Designing a minibinder for RimI

A tryptophan in a loop rich in proline and glycine marks this site on the ribosomal protein S18 acetylase RimI from Gemmobacter. Arginine-bearing helices make up much of the rest.

Target sequence, possibly a single domain: MRDAVAADAAAIASFHTRIWQQTYRDLAPPEAIARLDVGHRLRQWERVLRDPPTQAAILAETCGAIAGLVSFGATDTPVYDGRAELSHLYVAPDHRGRGLGRQLLAMAHGRLMAAGFPGMGLAVVRGNHAARAFYAALGGIEAAAFADPGPLWKSDNLLVVWGATPPGPSQ

Starting binder, 84 residues: GKTYRLDLKRVGDTVDVKIYEEDGTLFKSFDLSDQDVEDVMNDVIENGGLDLENPKPPEYTYILTEEQAKLIALQMKYMAYGGY

Predicted starting complex, target first:
Amino acid sequence: MRDAVAADAAAIASFHTRIWQQTYRDLAPPEAIARLDVGHRLRQWERVLRDPPTQAAILAETCGAIAGLVSFGATDTPVYDGRAELSHLYVAPDHRGRGLGRQLLAMAHGRLMAAGFPGMGLAVVRGNHAARAFYAALGGIEAAAFADPGPLWKSDNLLVVWGATPPGPSQ
Amino acid sequence: GKTYRLDLKRVGDTVDVKIYEEDGTLFKSFDLSDQDVEDVMNDVIENGGLDLENPKPPEYTYILTEEQAKLIALQMKYMAYGGY
């Protein structure tokens, strides 16, 4: 695992676009999918990773290819209620079921607690049942429901939160 | 309440987005594509109560309520840095 740098923006954009489209092809509006293409993601990741970066991003790599991605940082978005934001967490389909997602989530949490945040949160689409089950198994609490602000997709979201206790089996 | 000013200025192939507090203090700043700005502005005009002015000049200004400024800032952030 390593921190992403500005030179990673294109590889991250390609990975993010592919995995996002696979995850949401049956949930997101077709027009949102069309607009959130690799060019759009490239411009976003170039901004995120510009020095100084606006968020941290950690890559898991296998054989020179991205197997997983997590990004996180401070937010002033009100629903987070002073917690840090985990903006993206994705694992390539052929690397799932090996604890990689848990490792990335735990690394993000550890970095955020070390920076002094009281907790972290993320937004998950209500219909993404696989992701919700994953977060719940790792001790995430669905603390609020809210609509995504848009503009492209005002998805029905749940805020999943962790306090100071590291993500892990909650039972 | 407090009012804000949204300034949009085309700079080459991008739009410079600045939101100022009433006293002129910079609240938020973004550098976005025409399409990203258009998506936000169309949504806010349609659903967020902003008065219509939607030409594409090199620059123009909107006056915002605090609620509109916060919504626009959040949508622009999501287009600029990812919220999906």

Every structure and outcome here is a computed prediction, with no laboratory measurement behind it. Each round tests one replacement in the incumbent, the best design so far.

Round 1. Problem: How does Y81F, in the binder's second helix, fare? Solution: It comes out level in the prediction and is not kept. Phenylalanine lies against target Arg47, Val48 and Thr54 just as tyrosine does, which suggests that the hydroxyl contributes little.

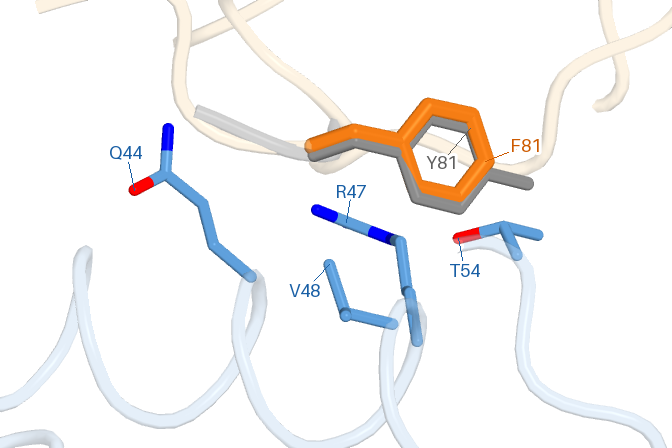
Y81F beside target Gln44, Arg47, Val48 and Thr54, with the old side chain gray, the new one orange and target residues blue. These views use one predicted model apiece and draw its polar contacts as dashes; the discussion ignores those that don't recur across predictions.

Round 2. Problem: What does Q35M do in the binder's first helix? Solution: The prediction is a tie, so Gln35 stays. Both side chains rest against target Arg35, and this contact appears not to need the polar amide.

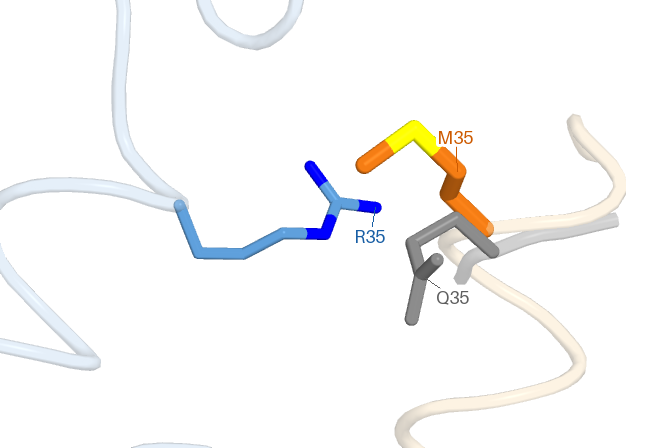
Q35M beside target Arg35.

Round 3. Problem: What follows from A80I, in the second helix? Solution: It comes out behind and is dropped. Binder Ala80 nestles against target Arg47 and hydrogen-bonds to it through the backbone. With isoleucine, the binder cannot be placed reliably, perhaps because a branched side chain crowds this close approach.

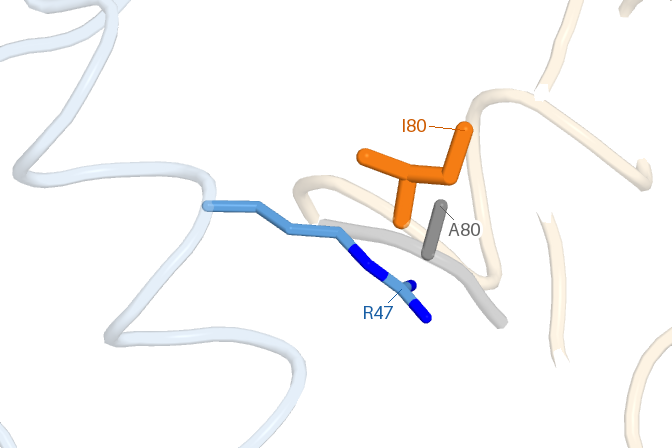
A80I beside target Arg47.

Round 4. Problem: How does L74M, in the same helix, compare? Solution: The two designs finish even, and Leu74 remains. Methionine preserves leucine's contact with target Thr77 and Pro149, so either nonpolar chain seems to cover this patch.

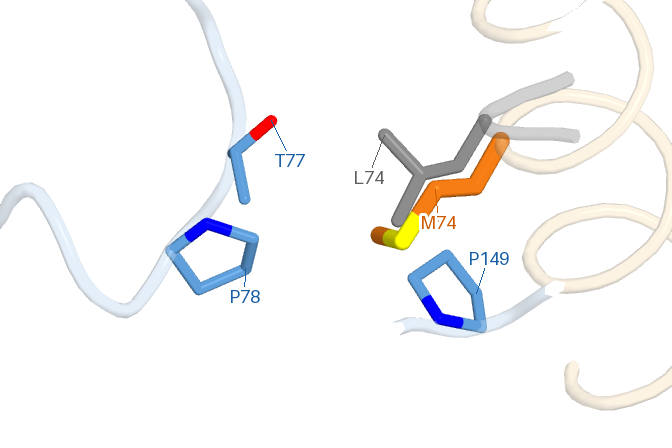
L74M with target Thr77, Pro78 and Pro149.

Round 5. Problem: What happens with Y78V, also in the second helix? Solution: The prediction hardly moves, and the incumbent stands. Valine gives up tyrosine's contact with target Pro149 but retains the backbone hydrogen bond to target Gln44. The ring apparently adds little in this design.

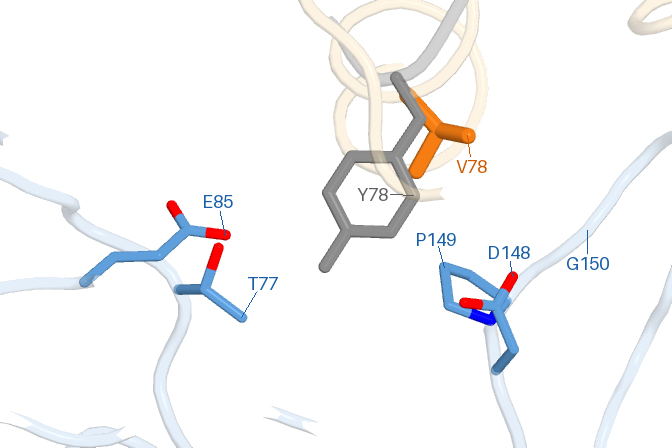
Y78V with target Thr77, Glu85, Asp148, Pro149 and Gly150.

Round 6. Problem: What is the effect of L32W, in the binder's third strand? Solution: It comes out far behind and is discarded. Binder Leu32 only grazes target Arg47, yet tryptophan leaves the complex without a dependable predicted arrangement. The large ring may disturb the binder's own packing or obstruct its approach.

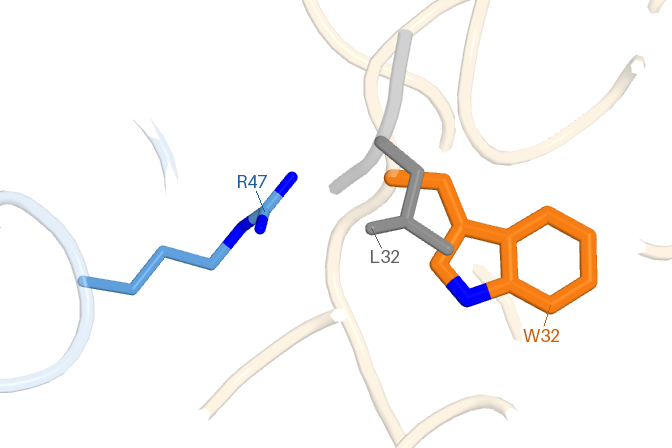
L32W beside target Arg47.

Round 7. Problem: Where does V44T, in the first helix, leave the design? Solution: It comes out ahead in the prediction and becomes the incumbent. Neither valine nor the similarly shaped, more polar threonine touches the target consistently, so the effect is probably indirect. Binder Tyr78 gains a hydrogen bond to target Asp148, and binder Tyr78 and Tyr84 settle against target Gly150, while binder Leu74 and Gln75 lose some packing. Similar shifts accompany the tie in round 2, so they do not fully explain the gain.

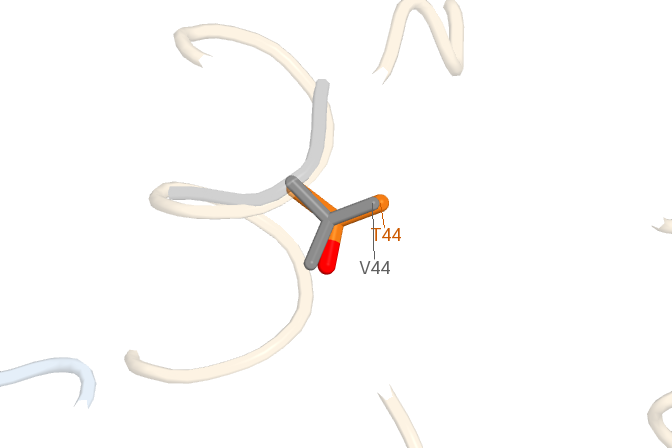
V44T, with no target residue near enough to draw.

Round 8. Problem: How does Y81M fare in the second helix? Solution: The prediction puts it behind, and Tyr81 stays. Tyrosine covers target Arg47 and Val48, whereas methionine leaves both for target Thr54. Binder Asp36 also loses its salt bridge to target Arg35. Since phenylalanine is tolerated here, a flat aromatic ring seems to suit this surface better than a flexible chain.

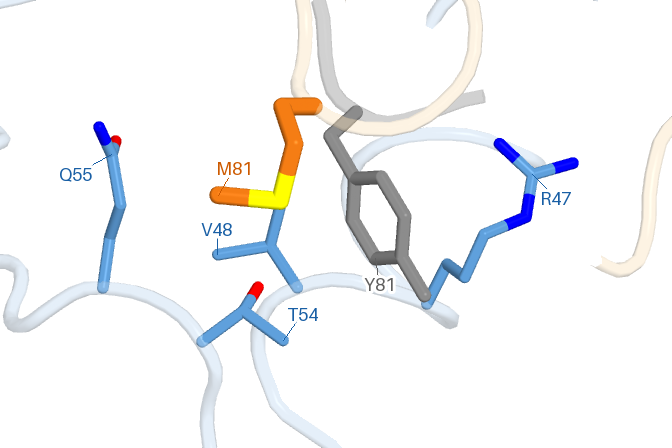
Y81M with target Arg47, Val48, Thr54 and Gln55.

Round 9. Problem: What comes of Y78R, in the same helix? Solution: This replacement comes out ahead and is carried forward with V44T. Arginine turns tyrosine's hydrogen bond with target Asp148 into a salt bridge and hydrogen-bonds to the backbone of target Gly150, while preserving the links to target Gln44 and Pro149. Binder Tyr84 also gains hydrogen bonds to target Asp148 and Gly150. With valine and tyrosine tied earlier, the likely advantage is a positive charge that reaches the acid.

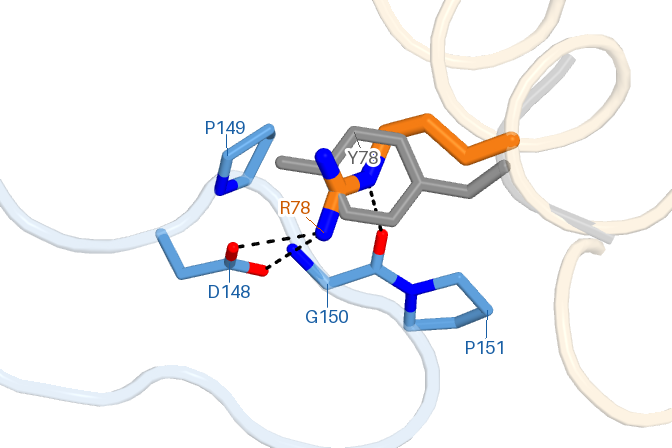
Y78R with target Asp148, Pro149, Gly150 and Pro151.

Round 10. Problem: What does S33T do in the loop after the third strand? Solution: It draws level with the incumbent and is not adopted. Threonine leans on target Arg43, where serine has no lasting contact. Other contacts come and go, including the lost bond from binder Arg78 to target Gly150, with no net benefit predicted.

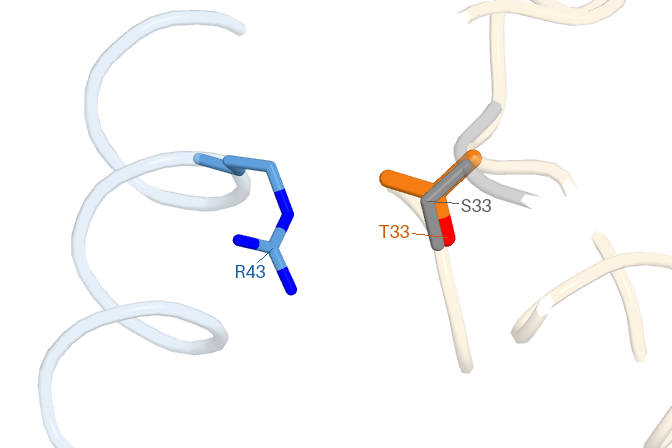
S33T beside target Arg43.

Round 11. Problem: How does Y84R, at the binder's C-terminus, compare? Solution: It comes out behind, so Tyr84 is retained. Tyrosine fits among target Leu36, Gly150, Leu152 and Trp153, hydrogen-bonding to that loop's backbone and to target Asp148. Arginine forms a salt bridge with target Asp148, stays against Trp153 and reaches Val125 and Ser155, but abandons Leu36, Gly150 and Leu152. The new charge pair probably cannot make up for the ring's fit in this largely nonpolar pocket.

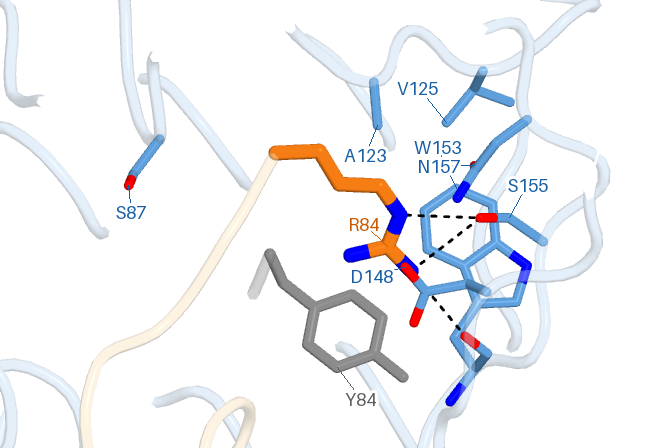
Y84R, with the old binder laid onto the new pose, among target Ser87, Ala123, Val125, Asp148, Trp153, Ser155 and Asn157.

Round 12. Problem: What follows from L71H, in the second helix? Solution: The prediction places it far behind, and it is set aside. Leucine only brushes target Pro149, while histidine presses against it and hydrogen-bonds to its backbone. Binder Arg78 meanwhile loses its hold on target Pro149 and Gly150. These changes hardly explain so large a drop; a polar ring may also upset packing within the binder.

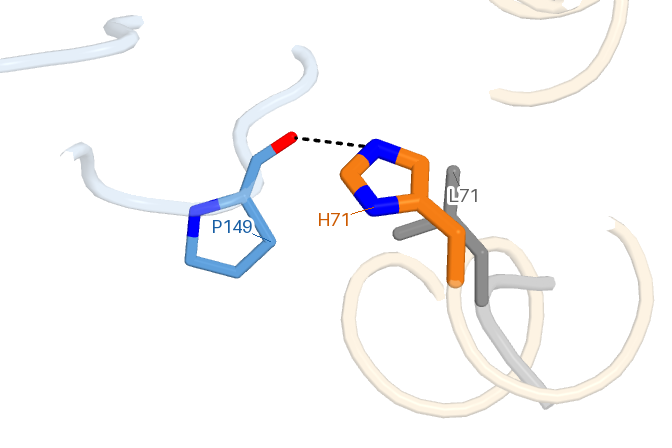
L71H beside target Pro149.

Round 13. Problem: What is the effect of Q75E, one helical turn along? Solution: Neither design leads, so Gln75 stays. Glutamate still lies against target Gly150 and Pro151 but, lacking an amide donor, loses the hydrogen bond to the backbone of target Pro149. That bond appears dispensable.

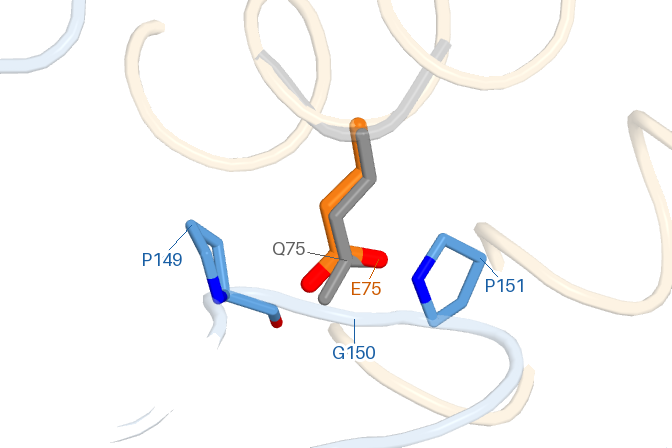
Q75E with target Pro149, Gly150 and Pro151.

Round 14. Problem: How does R78H fare in the second helix? Solution: Histidine comes out behind, leaving Arg78 in place. It keeps the contacts with target Gln44 and Pro149, but offers target Asp148 only a hydrogen bond and no longer bonds to target Gly150. Binder Tyr84 loses its own bond to that aspartate too. Histidine is shorter and mostly neutral, which supports the inference that reach and charge matter here.

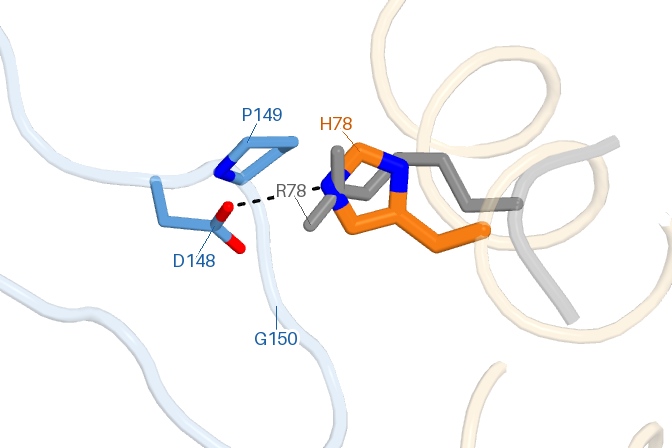
R78H with target Asp148, Pro149 and Gly150.

Round 15. Problem: What happens with K28H, in the third strand? Solution: The result is a draw, and Lys28 remains. Lysine forms a salt bridge with target Asp76, which histidine scarcely reaches. This charge pair seems to count for little in the prediction.

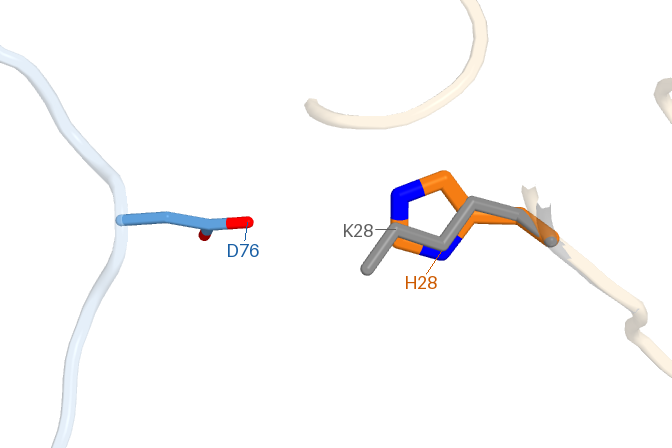
K28H beside target Asp76.

Round 16. Problem: What does P57R do in a binder loop? Solution: It comes out ahead and takes over as the incumbent. Neither residue makes steady contact with the target, and the only interface change is the loss of the salt bridge from binder Lys28 to target Asp76. The contacts do not explain the gain, though exchanging rigid proline for charged arginine could alter the loop itself.

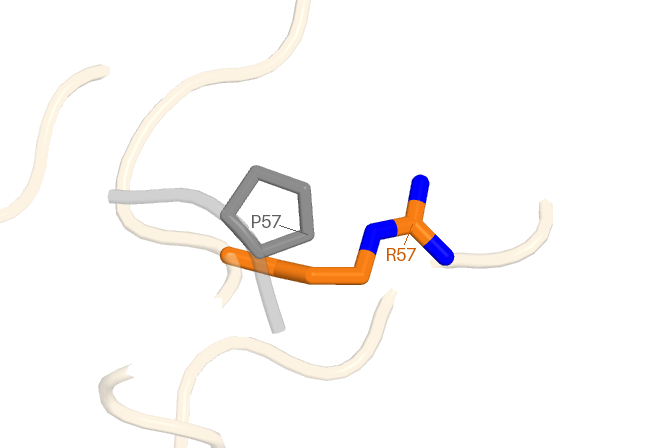
P57R, with no target residue close enough to show.

The best design overall is V44T+P57R+Y78R. It comes out far ahead of the starting binder in the prediction, with a confidently modelled interface.

Final sequence: GKTYRLDLKRVGDTVDVKIYEEDGTLFKSFDLSDQDVEDVMNDTIENGGLDLENPKRPEYTYILTEEQAKLIALQMKRMAYGGY

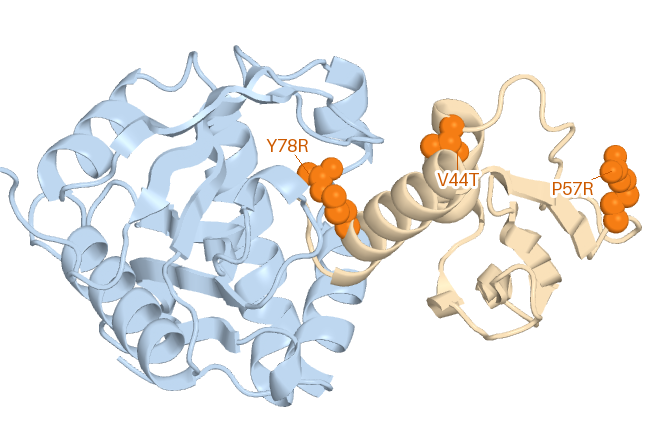
The whole final complex, with the target pale blue, the binder pale orange and side chains that differ from the start as orange spheres.

What does this target want? The predictions favor a binder whose second helix and C-terminal tail carry the interface. Binder position 78 does best with a long, positive side chain that reaches target Asp148. Position 84 favors tyrosine over arginine in the pocket by target Leu36, Leu152 and Trp153. Position 81 favors an aromatic ring against target Arg47 and Val48, and position 80 a small residue beside that arginine.

In the final model, binder Met79 covers target Pro151 and Leu152, binder Asp36 and Asp39 pair with target Arg35, and binder Asp43 pairs with target Lys154, although no round tests these residues. Binder positions 28, 33, 35, 74 and 75 tolerate the replacements tried, while Thr44 and Arg57 are favored without steady target contact.

The predictions argue against added bulk at binder positions 32 and 80, histidine at 71 or in place of Arg78, and giving up the rings at 81 and 84.